The target was phosphinothricin acetyltransferase, a bacterial enzyme that inactivates the herbicide phosphinothricin. The site covered one face of a helix, along with neighbouring strands, the end of another helix and adjoining loops.

Target sequence: MSSGLIRSVTTDDAAAICEIYNYYIENTCISFEYDPVSVEEMTRRISTTTESYPWIVYEQQGKIIGYAYANKYAVREAYKGTLEVTIYTENGNGEKGLGTKLYQHLFDLIDNTTSAHTLMSIIALPNEASVKLHEKLGFEKAGRFKEVGFKFDQWVDVGHWQKML

Starting minibinder, 82 residues: GLPTFEELAEDYLETFGENLRAWMLAQPPEGASQEEIDAEVAEKVAAKRAKMQARYDAWVAEGGENDPDFDVADPRQLNLNV

The two are predicted to dock like this:
């Protein structure tokens, strides 16, 4: 079984990241965006985020099949010790341990490049695979907000899972 | 037998060090030189190795009966599709 390469994102990865992310935009309630993200907009998001926070990709045989990054949880300065973490993997990819590998490397980068005190993952529910991954990696359910999202003509709950560093 | 610490951890530690170094070169702390960055990376990799070694040693002491969680991916983990 060929191992993949986990490396820092570059803006050249924007198209591949869009292919992963736009699937979830168009086909699921997992992303709360309604419209596909352009390569230009994803390039901007990568550039902006990586000025301050790590963003890594999982590359297998030259193809990006997953990514993860950190960003501000909220804008007010009192939140400065809290980062939101995000992970996406190519739909239908069966690579073992992909999400675990990405998150473990991301968390180690966060620990060594930021002053984060706690991490938050915000998960549209239901999503058992994401919840299991987060709980395996030390996140605990911190809250559930009923029907705060609306997509595909249905109300969507959002849960917060929190990891103390 | 149980896998060795090196079998479980060396690829992870190498990847961690490479990615940390890439970050610090792109975002040099206070204008740090390459030599200063390499030294800090080596220090942080050593600290991470020590934590992983301690967890490995505890896992062996408990008989190695469960899959280890050394902050390292286990290939038997659930595939995540989020």
């Amino acid at each position: 079984m060929s191992s993949g390469l986990i490396r820092s994102v570059t803006t050249d990865d924007a198209a591949a990241i869009c292919e992963i992310y736009n699937y979830y935009i168009e086909n699921t309630c997992i992303s709360f965006e309604y419209d596909p993200v352009s390569v230009e907009e994803m390039t901007r998001r990568i550039s902006t985020t990586t000025e301050s926070y790590p963003w890594i990709v999982y590359e297998q045989q030259g193809k990006i099949i997953g990514y993860a990054y950190a960003n501000k949880y909220a804008v007010r300065e009192a939140y400065k010790g809290t980062l939101e973490v995000t992970i996406y993997t190519e739909n239908g990819n069966g690579e073992k341990g992909l999400g675990t590998k990405l998150y473990q490397h991301l968390f180690d980068l966060i620990d060594n490049t930021t002053s984060a005190h706690t991490l938050m993952s915000i998960i549209a529910l239901p999503n058992e695979a994401s919840v299991k991954l987060h709980e395996k990696l030390g996140f605990e359910k911190a809250g559930r907000f009923k029907e705060v999202g609306f997509k595909f003509d249905q109300w969507v709950d959002v849960g917060h899972w929190q990891k103390m560093l | 037998g149980l896998p060795t610490f090196e079998e479980l951890a060396e690829d992870y530690l190498e990847t961690f060090g490479e990615n940390l170094r890439a970050w610090m070169l792109a975002q040099p702390p206070e204008g740090a030189s390459q030599e200063e960055i390499d030294a800090e990376v080596a220090e942080k990799v050593a600290a991470k190795r020590a934590k992983m070694q301690a967890r490995y040693d505890a896992w062996v002491a408990e008989g190695g009966e469960n899959d280890p969680d050394f902050d390292v991916a286990d290939p038997r983990q659930l595939n995540l599709n989020v």

The binder's first helix lay across target residues I6 and R7, S52 to P54, and the helical face from Q104 to T113. Its second helix and a later loop also reached that face. All structures and binding effects here came from model predictions, so experiments might show something different. Each design made one replacement in the parent sequence, meaning the best sequence up to that point.

## Design 1: position 74

Replacing D with P at position 74 was expected to leave affinity about the same. In the binder's loop, D74 had no stable target contact, and proline only grazed target Q104. The binder shifted, gaining some hydrogen bonds elsewhere and losing one, and the replacement was not kept.

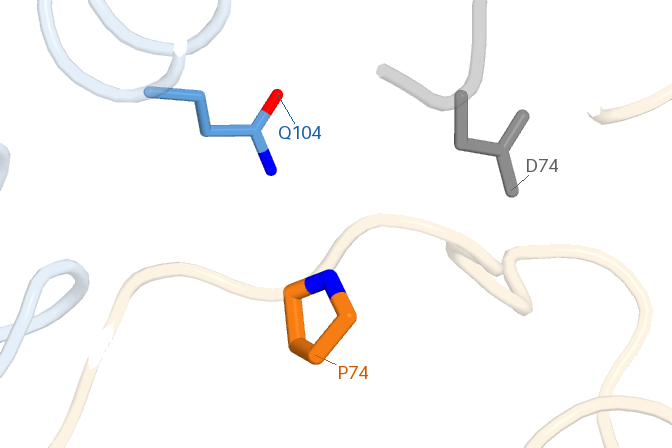
D to P at position 74 near target Q104, with the old binder laid onto the new pose, the old side chain gray, the new one orange and the target residue blue. Here and below, any dashes link polar atoms that lie close in one sampled model; a bond that most other predictions lack is treated as absent in the text.

## Design 2: position 12

With Y to R at position 12, the design was predicted to bind far worse. In the first helix, Y12 had rested against target Q104, H105 and D108, hydrogen bonding to D108 and the backbone of the other two. The arginine variant could not be placed reliably, so its contacts were unknown.

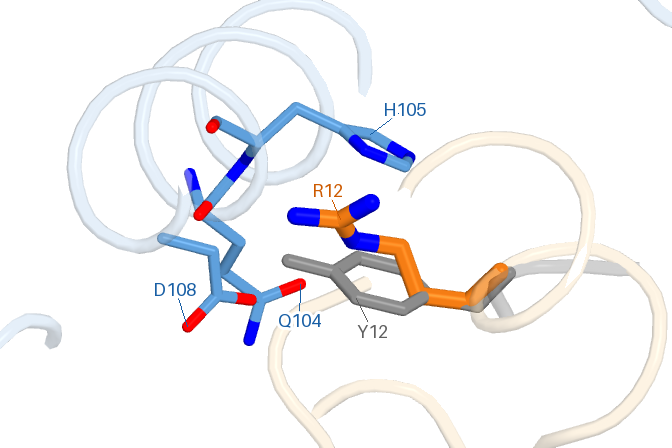
Y to R at position 12, laid onto the earlier pose beside target Q104, H105 and D108.

## Design 3: position 82

V to Y at position 82 was expected to reduce affinity greatly. This terminal binder residue had made no lasting target contact, and the variant's position on the target was uncertain. The contacts did not explain the loss.

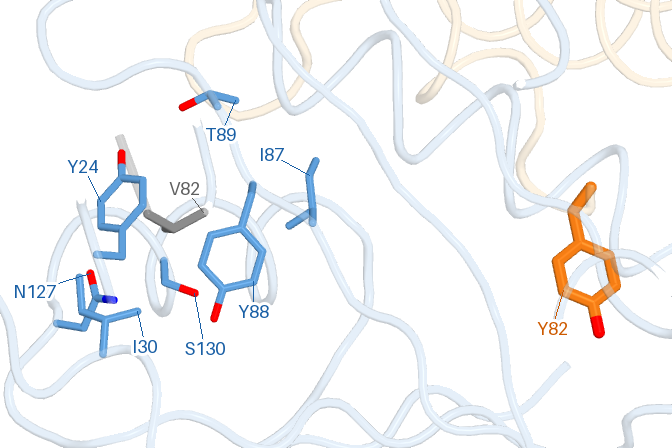
V to Y at position 82, laid onto the earlier pose, with target residues including Y24, Y88 and N127.

## Design 4: position 12

The design carrying Y to Q at position 12 was predicted to bind much worse. As with arginine, no dependable pose emerged. Glutamine can form hydrogen bonds, but probably could not replace the flat ring lying against target Q104, H105 and D108.

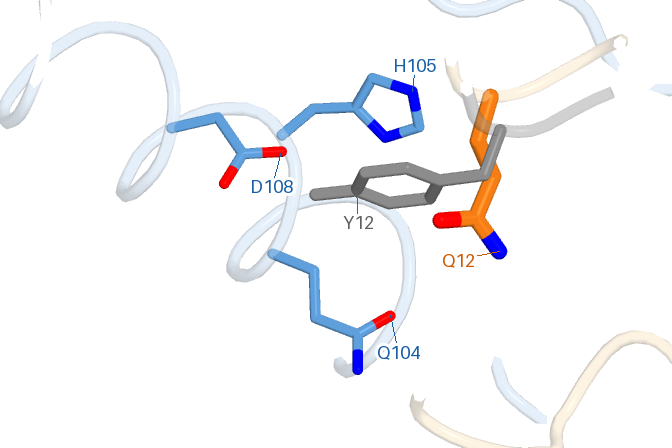
Y to Q at position 12, with target Q104, H105 and D108.

## Design 5: position 27

Replacing Q with H at position 27 was expected to enhance affinity. In the loop after the binder's first helix, glutamine had only brushed target T50 and E51, whereas histidine hydrogen bonded to the backbone of both. Helix ends often expose backbone groups, and engaging these may have secured this edge of the site. Although the pose shifted and binder L20 lost contact with target L109, H27 entered the parent sequence.

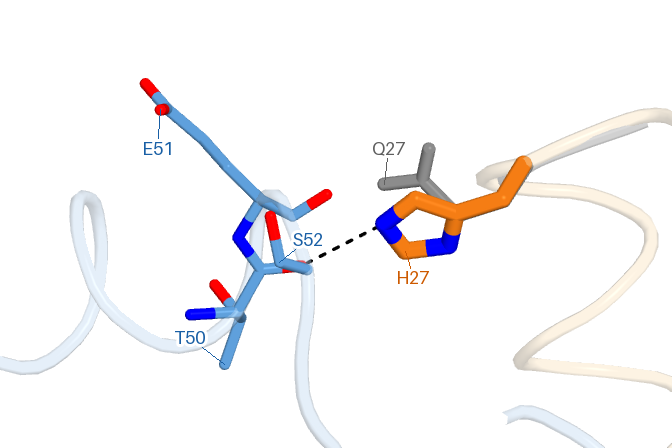
Q to H at position 27, with target T50, E51 and S52.

## Design 6: position 19

N to W at position 19 gave a design predicted to bind far worse. In the parent sequence, this first-helix asparagine hydrogen bonded to the backbone of target I6 and S8 and lay against R7 and L109. The variant had no trustworthy pose, perhaps because tryptophan was too large for the space between the target's strand and helix.

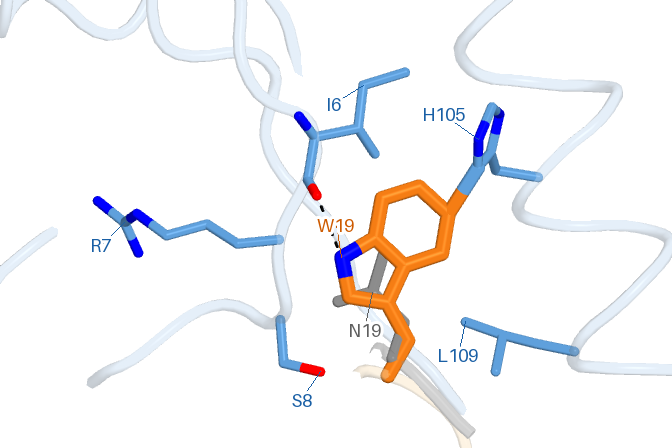
N to W at position 19, with target I6, R7, S8, H105 and L109.

## Design 7: position 71

With D to A at position 71, the design was predicted to bind better. Neither residue at this loop position touched the target consistently. The pose shifted, bringing binder N79 into a hydrogen bond with target Q104 and binder N81 against the same residue, while binder L20 left target N112. The benefit was therefore probably indirect, and A71 was carried forward.

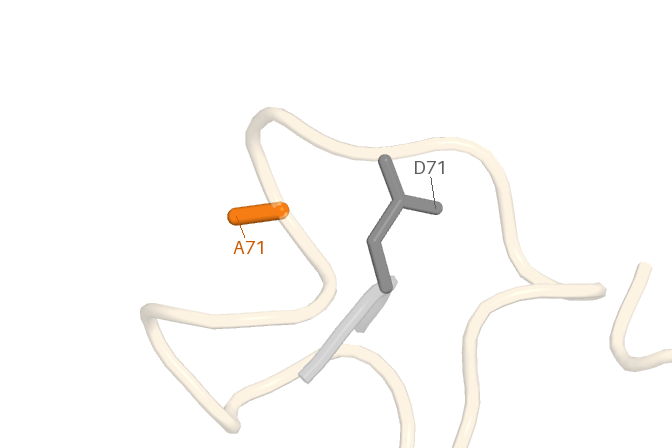
D to A at position 71, with the old binder laid onto the new pose and no target residue close enough to draw.

## Design 8: position 19

Replacing N with D at position 19 was expected to reduce affinity sharply. Aspartate still touched target R7 and L109 and gained a hydrogen bond to H105, but lost those to the I6 and S8 backbone. As the pose shifted, binder T15 lost target I6, and binder N79 and N81 lost target Q104. New packing by binder F16 and L20 did not compensate, possibly because partly burying a charge beside target L109 was costly.

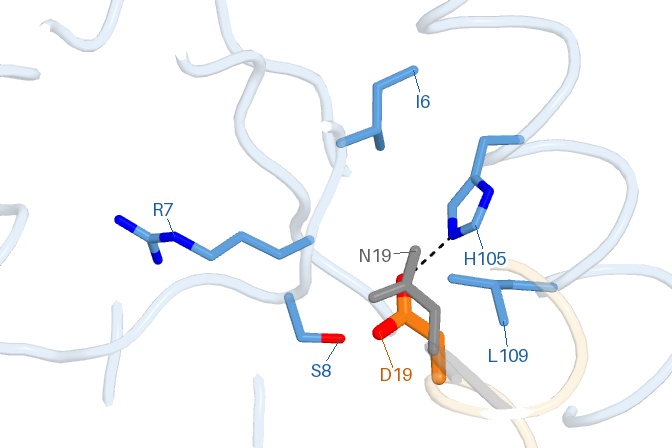
N to D at position 19, with target I6, R7, S8, H105 and L109.

## Design 9: position 12

Y to F at position 12 was expected to reduce affinity. Phenylalanine preserved the packing against target Q104, H105 and D108 but made none of tyrosine's hydrogen bonds. The loss was smaller than with arginine or glutamine, suggesting that the ring provided the basic fit and the hydroxyl added to it.

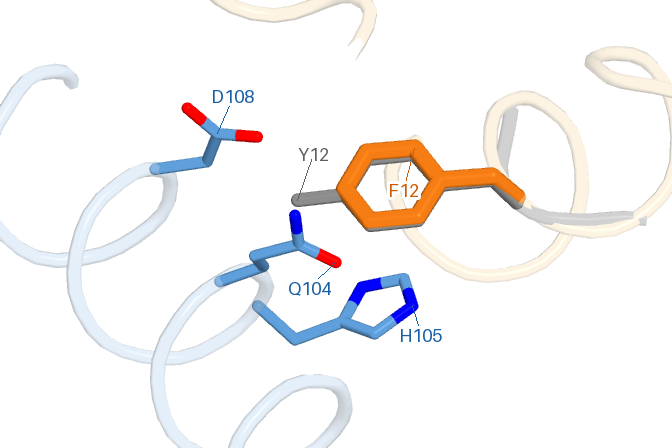
Y to F at position 12, with target Q104, H105 and D108.

## Design 10: position 44

The design with K to N at position 44 was predicted to bind much worse. Lysine had reached from the binder's second helix to lie against target N112, which the shorter asparagine hardly met. Binder L20 regained that target residue in the shifted pose, but apparently could not stand in for lysine's long side chain.

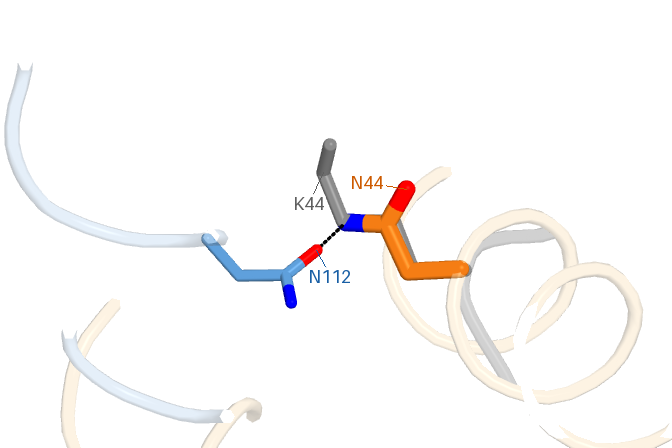
K to N at position 44, with target N112.

## Design 11: position 48

K to Y at position 48 was expected to reduce affinity greatly. This second-helix lysine had formed a salt bridge with target D108. Tyrosine stayed against that residue and hydrogen bonded to it and to target D111, but the binder adopted a different pose. Neutral hydrogen bonds seemed a poor substitute for the charge pair.

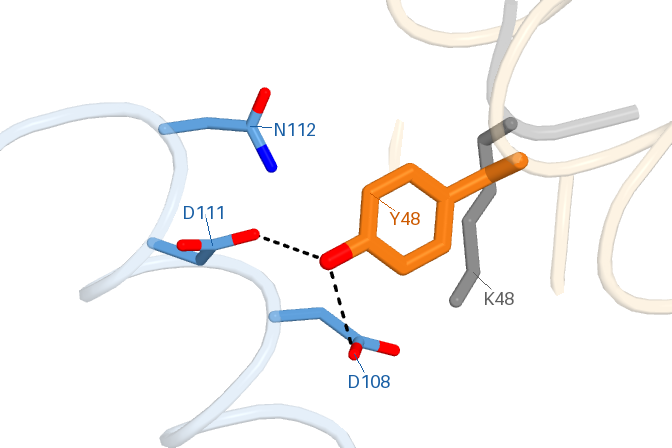
K to Y at position 48, with target D108, D111 and N112.

## Design 12: position 23

After W to L at position 23, the design was predicted to bind far worse. From the first helix, tryptophan had spanned target S52, Y53, P54 and T113. Leucine kept the last two and added L109, but was probably too small to cover the patch. The pose also shifted, separating binder N79 and N81 from target Q104.

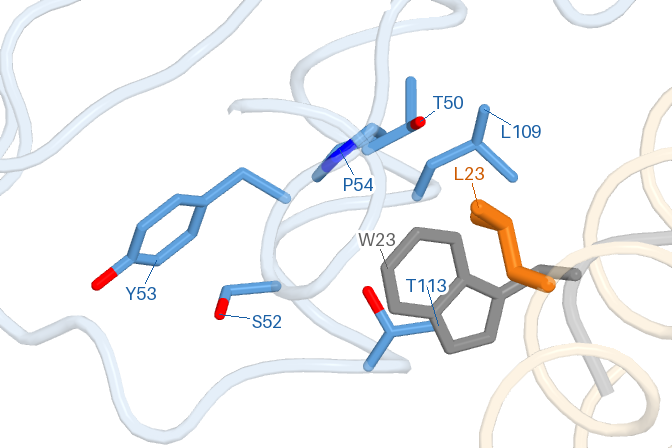
W to L at position 23, with target residues including S52, Y53, P54, L109 and T113.

## Design 13: position 19

N to L at position 19 was expected to enhance affinity. Leucine gave up asparagine's hydrogen bonds to the target backbone and nestled among target I6, R7, I56, H105 and L109, though binder N81 lost contact with target Q104. This partly hydrophobic pocket seemed to suit a medium nonpolar side chain better than a polar, charged or very bulky one. L19 joined the parent sequence.

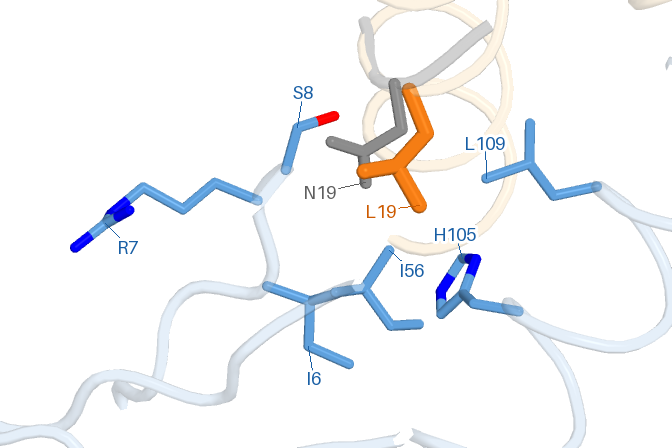
N to L at position 19, with target I6, R7, S8, I56, H105 and L109.

## Design 14: position 15

With T to S at position 15, the design was predicted to bind worse. This first-helix threonine had touched target I6 and H105, while serine reached only H105. The missing methyl group probably accounted for the loss, which renewed contact between binder L20 and target L109 did not offset.

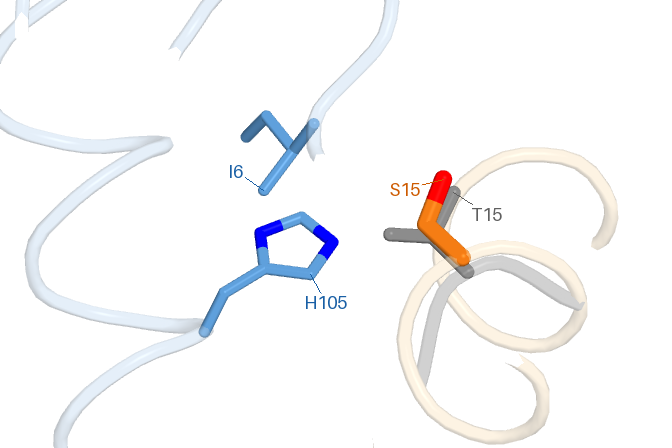
T to S at position 15, with target I6 and H105.

## Design 15: position 79

Little change in affinity was expected from N to F at position 79. The loop residue's hydrogen bond to target Q104 gave way to a glancing contact. Binder L80 meanwhile met target K136, and binder N81 reached target L137 and K163, perhaps balancing the loss. The parent sequence kept N79.

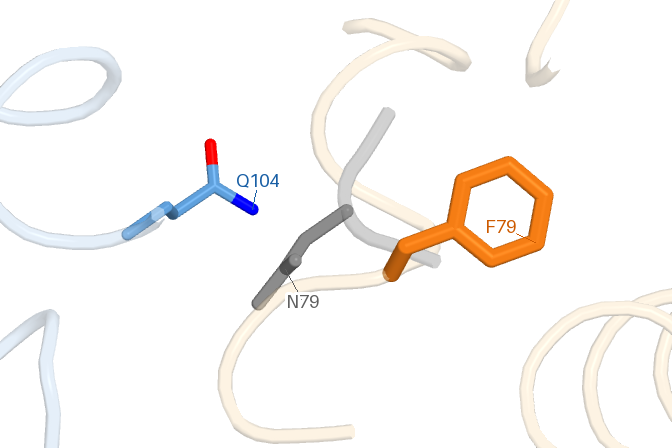
N to F at position 79, with target Q104.

## Design 16: position 76

The design carrying R to A at position 76 was predicted to bind about as well as the parent sequence. The loop arginine had sat near target K101, another positive charge, whereas alanine made no persistent contact in the shifted pose. Any repulsion seemed to matter little, and R76 stayed.

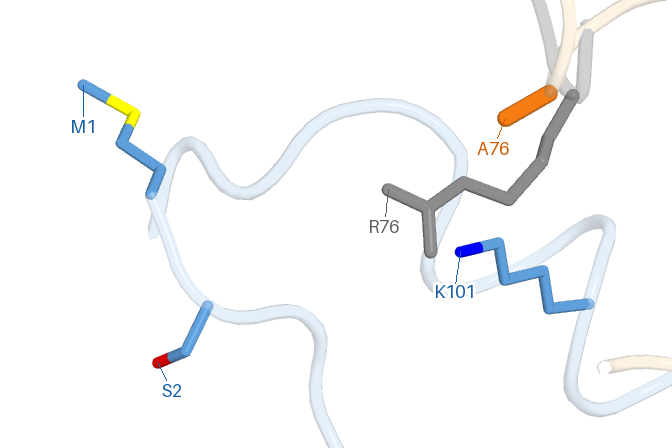
R to A at position 76, with target M1, S2 and K101.

## What the predictions favored

The best design combined Q to H at position 27, D to A at position 71 and N to L at position 19. It was predicted to bind far better than the start, with a confidently modelled interface.

Final sequence: GLPTFEELAEDYLETFGELLRAWMLAHPPEGASQEEIDAEVAEKVAAKRAKMQARYDAWVAEGGENDPDFAVADPRQLNLNV

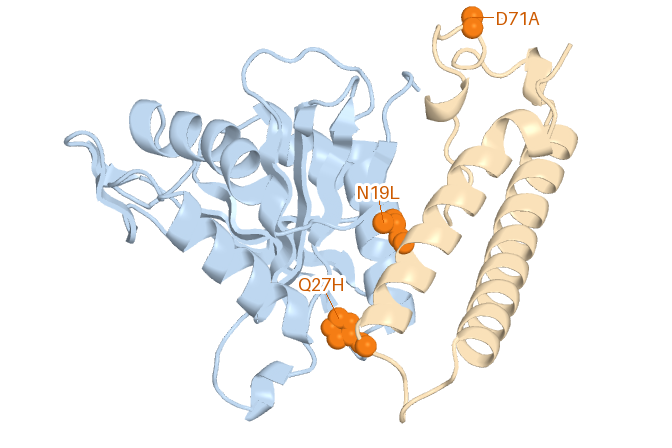
The final complex, with the target pale blue, the binder pale orange and the side chains that differ from the start as orange spheres.

The predictions favored an interface carried mainly by the binder's first helix. Position 12 called for tyrosine's ring and hydroxyl against target Q104, H105 and D108, and position 15 for threonine beside target I6. Position 19 did best with a medium hydrophobic side chain between the target's strands and helix, and position 23 with a broad aromatic over target S52 to P54. Around this core, the preferred binder residues were H27 for bonding to the target backbone, a long K44 against target N112 and a positive K48 opposite target D108. Alanine was favored over aspartate at binder position 71, probably through an indirect effect.

The predictions argued against removing the ring or hydroxyl at binder position 12, shortening the side chains at 15, 23 or 44, putting a negative charge or great bulk at 19, giving up the salt bridge at 48, or placing tyrosine at 82.